# Substitutions in a minibinder against a Streptomycetaceae regulatory protein

The target was a regulatory protein from Streptomycetaceae, or possibly one domain of it.

Target sequence: MRQIPVDTSAMTVMLIQAPEAKVKNRETGEIATDRQSGKTLFNVNVAVIVDGRPDALTVVVAEDGIQLDLVPGMPVEFPGLVARPWENDFGHGISYRAIAVTAKDLTLAGSNGKA

Starting binder sequence: YTERERREEEKAKRIMGELMKITVQYMEEHPLTLRQYQMWLAAYRRLGRLVLPGIRDKEFIRAFFDVIRLVEEKVRELQ

A model of the two together, with the target as the first chain:
């Protein structure tokens, strides 16, 4: 399995909506789970701002990595964010996964800025 | 002002507009804590610095700062 660590130090990330359980099979309604842990996987939809340009992104996080009090519009961070390139007969793209999604407190001294 | 630059501005306005709309709707419907409003305020101030320099639409810029003012009022009310 090939995963590319993503450097998030230059990113600002904003939650667009509450995390939602990921649907594996739309016809059956089957919910996606992590193969090793059996935990439910969630889609976390965010706006990512890099170089002053926002883009929309979906990051997958297992249920035990979801901070419970996340509110739409809040700044968040993704510990362990990785990208996985994929390709099949119908197309190609990049999927994103993280260990967790947590609120990022931009009011704390030294937080986010580190410098 | 190129067609690519116009499309990039329109995308930025769409995404930022969605965030602004969600924020205003949520704060009207749900009580939030002082800490949550402070986190929103810091986030929106950062977004303003990062995104607004690329926006030419003055009405959008005005609306963006109106959201900041609304959040500032909530912070002030709860302090």
């Amino acid at each position: 399995m090939r995963q590319i660590p993503v450097d998030t130090s230059a990113m600002t990330v904003m939650l667009i909506q509450a995390p939602e359980a990921k649907v594996k099979n739309r016809e059956t309604g089957e919910i996606a789970t992590d193969r090793q842990s059996g935990k439910t996987l969630f889609n976390v939809n965010v706006a990512v701002i890099v170089d002053g340009r926002p883009d929309a992104l979906t990051v997958v996080v297992a249920e035990d990595g979801i901070q419970l009090d996340l509110v739409p519009g809040m700044p968040v961070e993704f510990p362990g964010l990785v990208a996985r390139p994929w390709e099949n007969d119908f197309g190609h793209g990049i999927s994103y996964r993280a260990i967790a999604v947590t609120a990022k407190d931009l009011t704390l001294a030294g937080s986010n800025g580190k410098a | 002002y190129t067609e690519r630059e116009r499309r990039e501005e329109e995308k930025a306005k769409r995404i930022m507009g969605e965030l602004m709309k969600i924020t205003v709707q949520y704060m009207e419907e749900h009580p939030l804590t002082l800490r949550q409003y402070q986190m929103w305020l810091a986030a929106y101030r950062r977004l303003g610095r990062l995104v607004l320099p690329g926006i030419r639409d003055k009405e959008f810029i005005r609306a963006f700062f109106d959201v900041i003012r609304l959040v500032e009022e909530k912070v002030r009310e709860l302090q």

All structures and binding changes were computed predictions, not laboratory measurements.

## Variant 1: M16V

I'd call M16V a winner for predicted binding. In the binder's first helix, Met16 had rested against target Pro54, which the shorter valine only grazed. Elsewhere, binder Trp40 gained contact with target Gly73, and binder Tyr44 with target Met14. A more compact side chain may have let the second helix settle against the target. This variant became the parent, the design on which further substitutions were made.

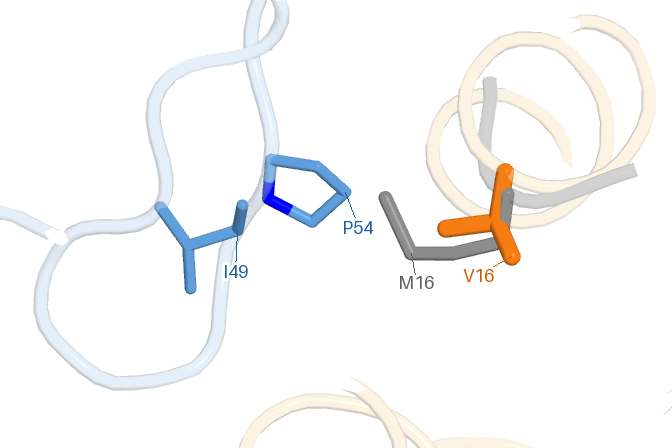
M16V beside target Ile49 and Pro54, with the old side chain in gray, the new one in orange and target residues in blue. Here and below, any dashes link polar atoms that lie close in one sampled model; some don't hold up in repeat predictions, and the text doesn't count them.

## Variant 2: Y26F

Once Y26F was introduced, the binder was predicted to be neither tighter nor weaker than the parent. Both rings lay against target Val71 and Pro72 from the first helix, and binder Trp40 picked up a contact with that proline. The tyrosine hydroxyl apparently added little on this nonpolar loop. The parent was kept.

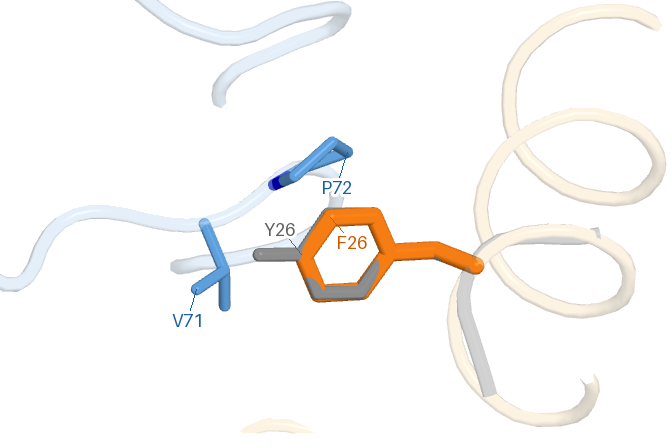
Y26F beside target Val71 and Pro72.

## Variant 3: L47H

For L47H, the computed verdict was strongly destabilizing for binding. Leu47, in the binder's second helix, had nestled against target Met14 and Ile49. Histidine touched both and also reached target Thr12, so the likely problem was a polar, rigid ring sitting on a hydrophobic patch. Leucine stayed.

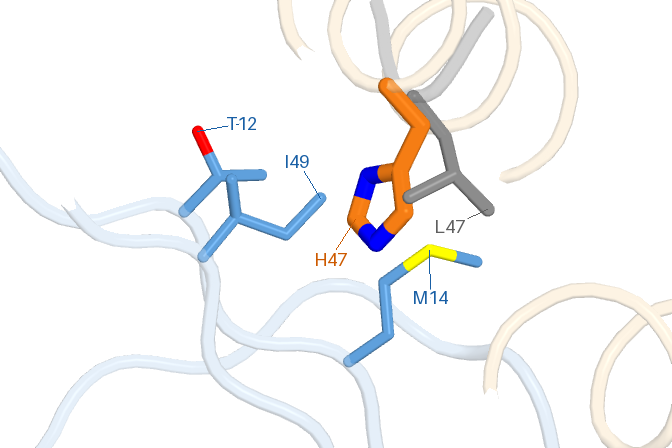
L47H with target Thr12, Met14 and Ile49.

## Variant 4: R46T

According to the structural model, R46T decreased binding. From the second helix, binder Arg46 had reached target Thr12, Leu106 and Asn112, of which threonine kept only Leu106. Binder Ile15 gained target Ala56, while binder Leu19 lost target Met14. Threonine was probably too short to span the site, and its β-branched shape is also less suited to a helix. The substitution was dropped.

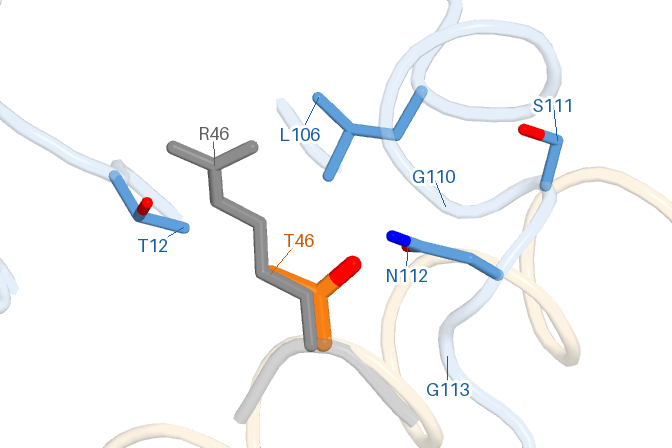
R46T with target Thr12, Leu106 and the stretch from Gly110 to Gly113.

## Variant 5: I22E

I'd count I22E as a win for modelled binding. Ile22, in the binder's first helix, had touched target Ile16 and Pro72, whereas glutamate lay along Ile16 and Gln17. One turn away, binder Glu18 now met target Ile16 and hydrogen-bonded to Gln17, and binder Trp40 reached target Pro72. Glutamate may have suited this mixed loop by offering methylene groups to the isoleucine and a polar tip near the glutamine. The parent became M16V+I22E.

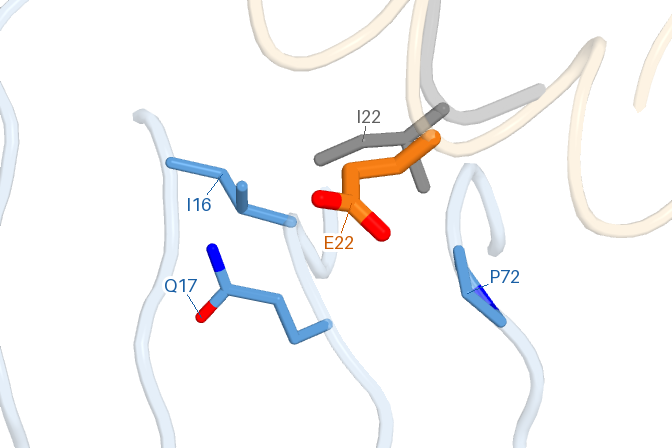
I22E near target Ile16, Gln17 and Pro72.

## Variant 6: R35L

With R35L in place, expected affinity was about that of the parent. Binder Arg35, in the second helix, had formed a salt bridge with target Asp105 and a hydrogen bond to Thr107, while leucine found no lasting partner. Those polar bonds may have been worth little because water competes for such groups. Arginine was retained.

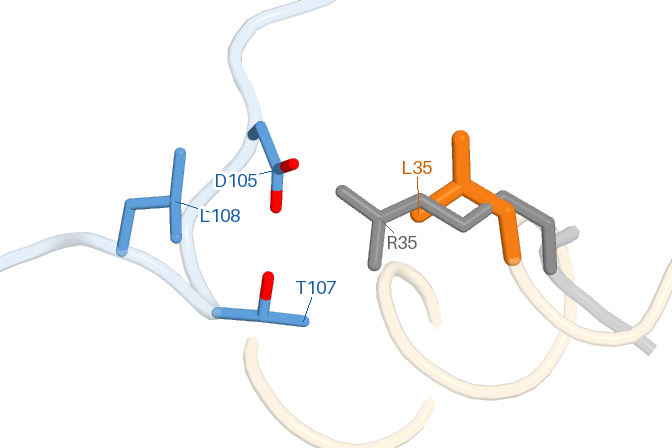
R35L near target Asp105, Thr107 and Leu108.

## Variant 7: V51I

The predicted verdict on V51I was neutral for binding. At this second-helix position, valine and isoleucine both leaned on target Ile49 and Pro54. The extra carbon brought no new partner, suggesting that valine already covered the hydrophobic spot adequately. The parent did not change.

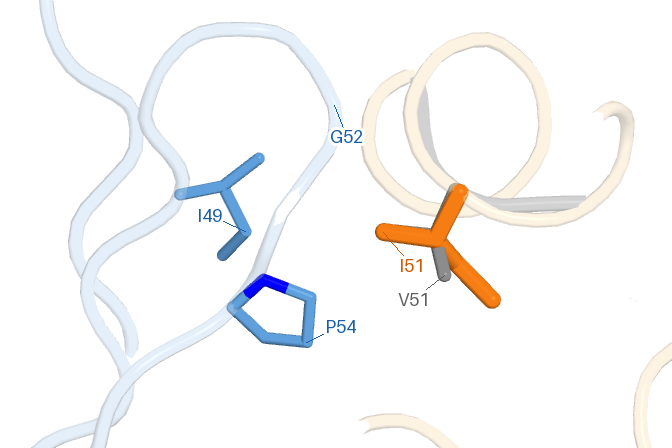
V51I with target Ile49, Gly52 and Pro54.

## Variant 8: R46K

In the model, R46K left binding essentially unaffected. In this parent, binder Arg46 contacted target Thr12 and Gly113. Lysine gave up Gly113 but stayed against Thr12 and hydrogen-bonded to it. One long, flexible side chain seemed able to stand in for another. Arginine remained.

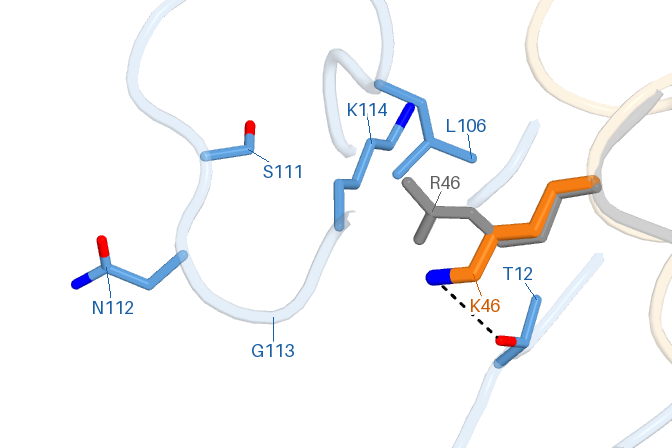
R46K with target Thr12, Leu106 and the stretch from Ser111 to Lys114.

## Variant 9: A42E

I'd call A42E neutral for predicted binding. Ala42, in the binder's second helix, had touched target Leu106, and glutamate extended that contact to Thr107. The position evidently had room for a larger, charged residue but no particular use for one. The parent kept alanine.

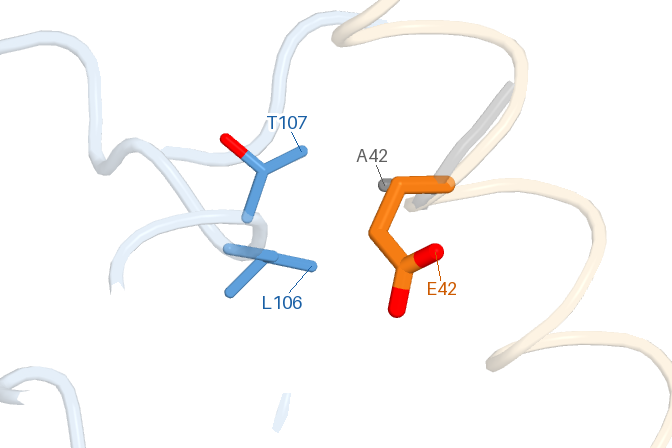
A42E beside target Leu106 and Thr107.

## Variant 10: R46W

Once R46W was made, computed binding was neither appreciably stronger nor weaker. Where binder Arg46 had lain against target Thr12 and Gly113, tryptophan hydrogen-bonded to Thr12 and rested on Leu106. Binder Ala42 and Leu50 gained target Thr107 and Thr12, respectively, while binder Ala43 lost target Met14. Since an uncharged residue served equally well, reach probably mattered more here than charge. Tryptophan was not carried forward.

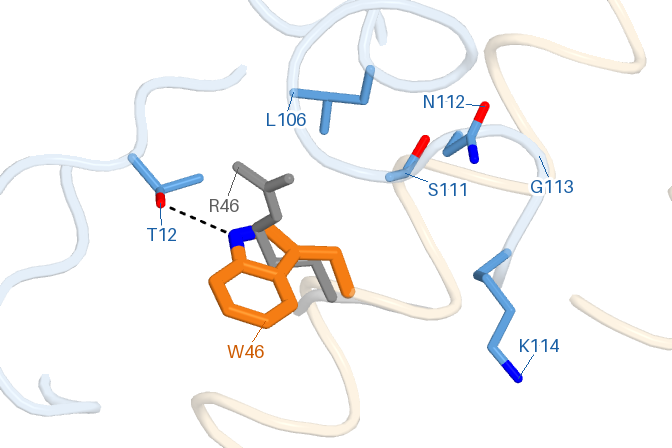
R46W near target Thr12, Leu106 and residues Ser111 to Lys114.

## Variant 11: Q36T

For Q36T, the modelled verdict was stabilizing for binding. Binder Gln36, in the second helix, had pressed against target Met74, whereas threonine only brushed Val71 and Met74. Binder Arg35 also lost its hydrogen bond to target Thr107, and binder Trp40 its packing against target Pro72. These contacts did not explain the gain. The parent became M16V+I22E+Q36T.

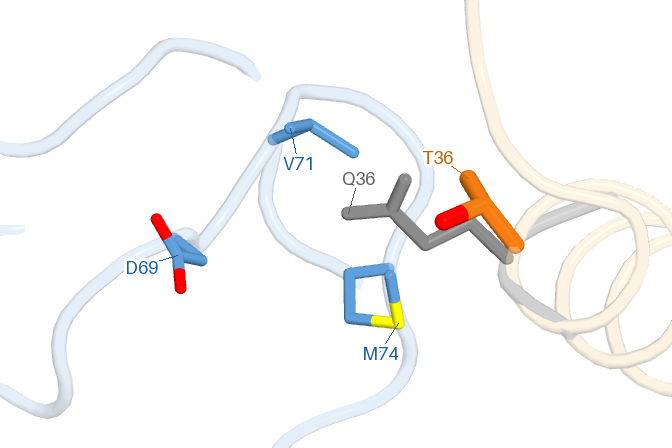
Q36T with target Asp69, Val71 and Met74.

## Variant 12: L47P

According to the prediction, L47P sharply decreased binding. Binder Leu47 had bridged target Met14 and Ile49, but proline reached only Met14. A new contact between binder Met39 and target Pro75 did not compensate. Proline covered less of the hydrophobic patch and, lacking a backbone amide hydrogen, probably disturbed the second helix too. The variant was set aside.

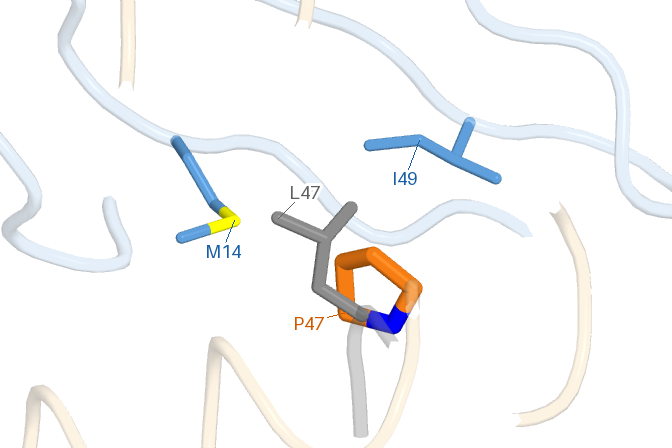
L47P beside target Met14 and Ile49.

## Variant 13: V16I

I'd rate V16I as neutral for expected binding. In this parent, binder Val16 sat against target Pro54, and isoleucine did the same, while binder Leu50 gained target Thr12. The two β-branched hydrophobic residues appeared interchangeable here. Valine stayed.

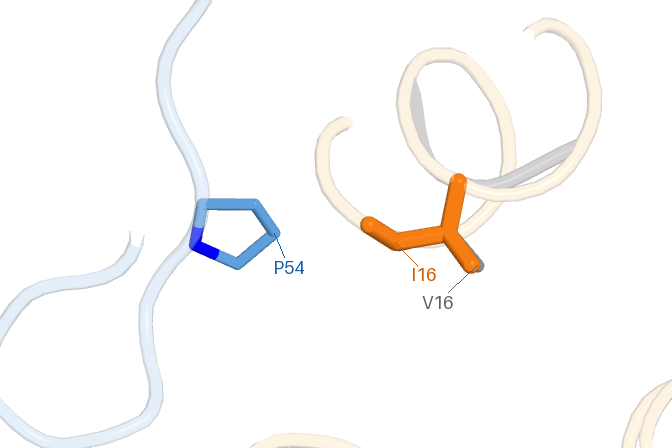
V16I beside target Pro54.

## Variant 14: Q38R

After Q38R was introduced, the binder was predicted to hold about as tightly as before. Glutamine and arginine alike only skimmed target Thr107 from the second helix, and binder Val16 slipped away from target Pro54. Position 38 was probably too peripheral for added length or charge to count. The parent was retained.

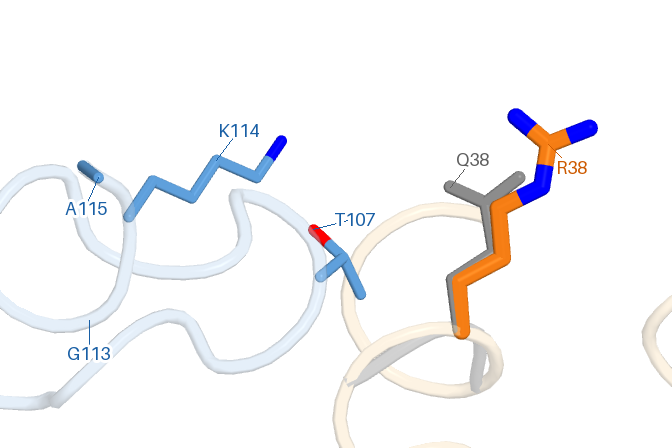
Q38R with target Thr107, Gly113, Lys114 and Ala115.

## Variant 15: A12R

The computed verdict on A12R was neutral for binding. In the first helix, arginine preserved alanine's contact with target Pro54 and added a hydrogen bond to the backbone of target Gly52, but it also came close to the positive charge of target Arg53. Binder Leu19 and Glu22 gained target Ala47 and Pro72, respectively, while binder Val16 lost target Pro54. Repulsion may have offset the additions. Alanine was kept.

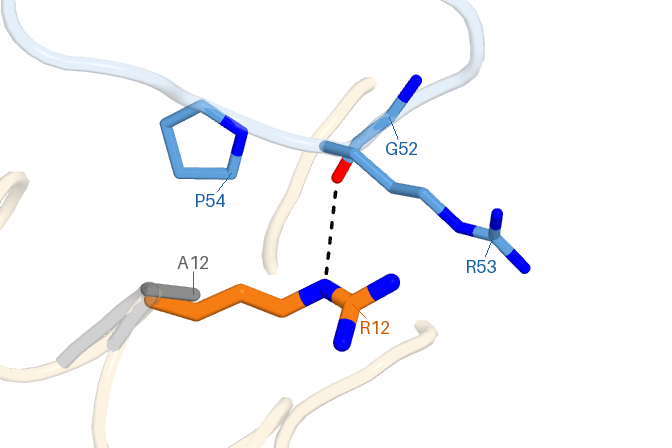
A12R near target Gly52, Arg53 and Pro54.

## Variant 16: R46V

The structural model indicated that R46V reduced binding. Binder Arg46 had spanned target Thr12 and Leu106, while valine scarcely reached Thr12. Binder Met39 traded target Met74 for Pro75 and Ala103, binder Trp40 gained target Pro72, and binder Glu22 lost target Ile16. As with threonine, a short β-branched residue seemed unable to do what arginine, lysine and tryptophan could. Valine was not adopted.

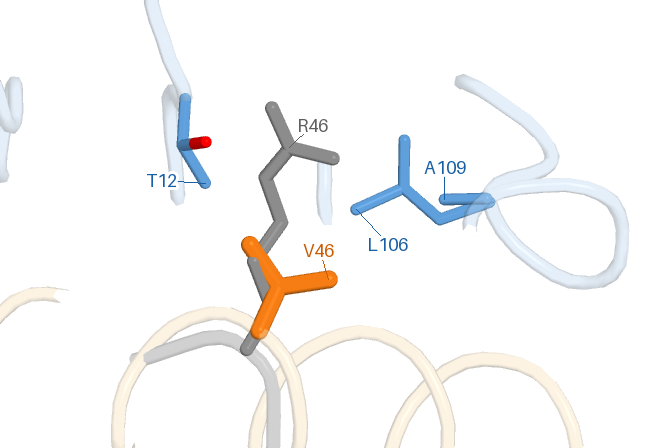
R46V with target Thr12, Leu106 and Ala109.

## Variant 17: A43M

I'd call A43M a heavy loser for predicted binding. Ala43, in the binder's second helix, had fitted against target Met14 and Pro75. Methionine kept both and added Leu106, while binder Glu22 and Met39 gained target Pro72 and Pro75, respectively. However, the flanking binder residues lost partners: Ala42 left target Leu106, and Tyr44 left target Met14. The larger side chain probably wedged this turn of helix away from the surface. The parent kept alanine.

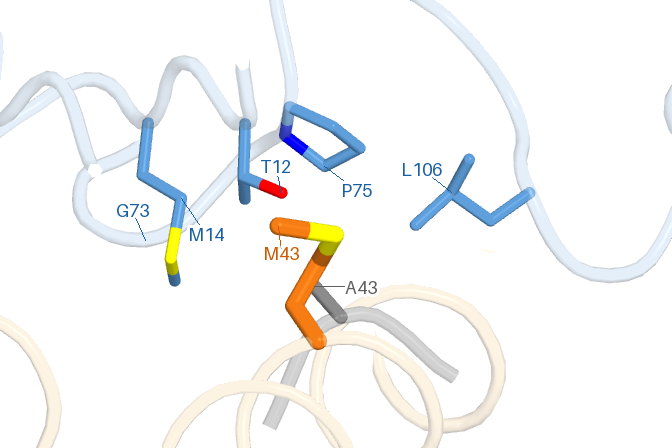
A43M among target Thr12, Met14, Gly73, Pro75 and Leu106.

## Variant 18: K11E

With K11E introduced, the modelled binder became neither noticeably tighter nor weaker. Binder Lys11, in the first helix, had lain against target Asp55 and formed a salt bridge with it, whereas glutamate made no persistent contact. As at binder position 35, the salt bridge apparently contributed little. Lysine remained.

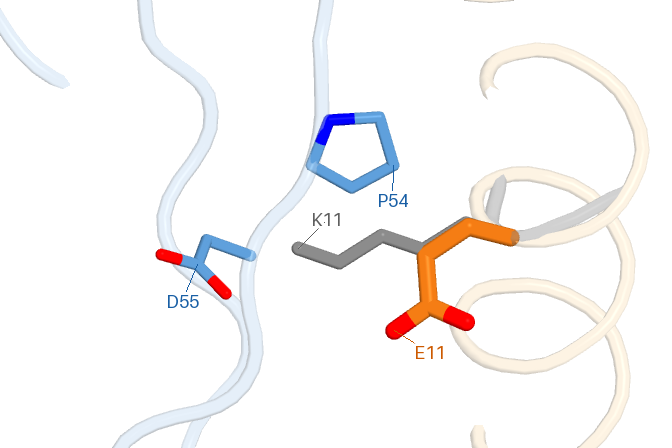
K11E near target Pro54 and Asp55.

## The final design: M16V+I22E+Q36T

The best design overall carried M16V+I22E+Q36T. It ranked far above the starting binder in predicted binding, and its interface was modelled with confidence.

Final binder sequence: YTERERREEEKAKRIVGELMKETVQYMEEHPLTLRTYQMWLAAYRRLGRLVLPGIRDKEFIRAFFDVIRLVEEKVRELQ

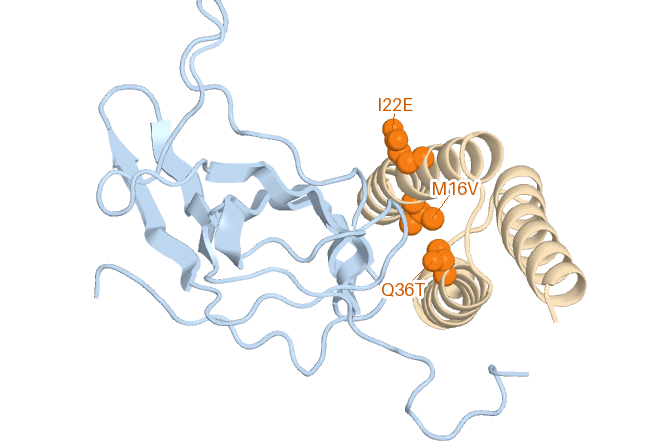
The whole final complex, with the target in pale blue, the binder in pale orange and the side chains changed by M16V+I22E+Q36T as orange spheres.

## What this target wants from a binder

The predictions favored a closely fitted, largely hydrophobic interface. The most sensitive binder positions tested were 43, where a small alanine fitted against target Met14 and Pro75, and 47, where leucine covered target Met14 and Ile49. Binder position 46 appeared to need a long or large side chain reaching target Thr12, with arginine, lysine and tryptophan all serving.

Around that center, the predictions preferred a binder with valine or isoleucine at 16 near target Pro54, glutamate at 22 beside target Ile16 and Gln17, and threonine at 36, for reasons that remained unclear. Tyrosine or phenylalanine suited binder position 26, and valine or isoleucine suited 51. Binder Ile15, Leu19, Met39, Trp40, Tyr44 and Leu50 also lined the interface, though none was varied.

The changes to avoid, by these predictions, were bulk at binder position 43, a polar ring or proline at 47, and short β-branched residues at 46. The salt bridges to target Asp55 and Asp105 could each be given up with little predicted cost, and extra contacts alone were no assurance of better modelled binding.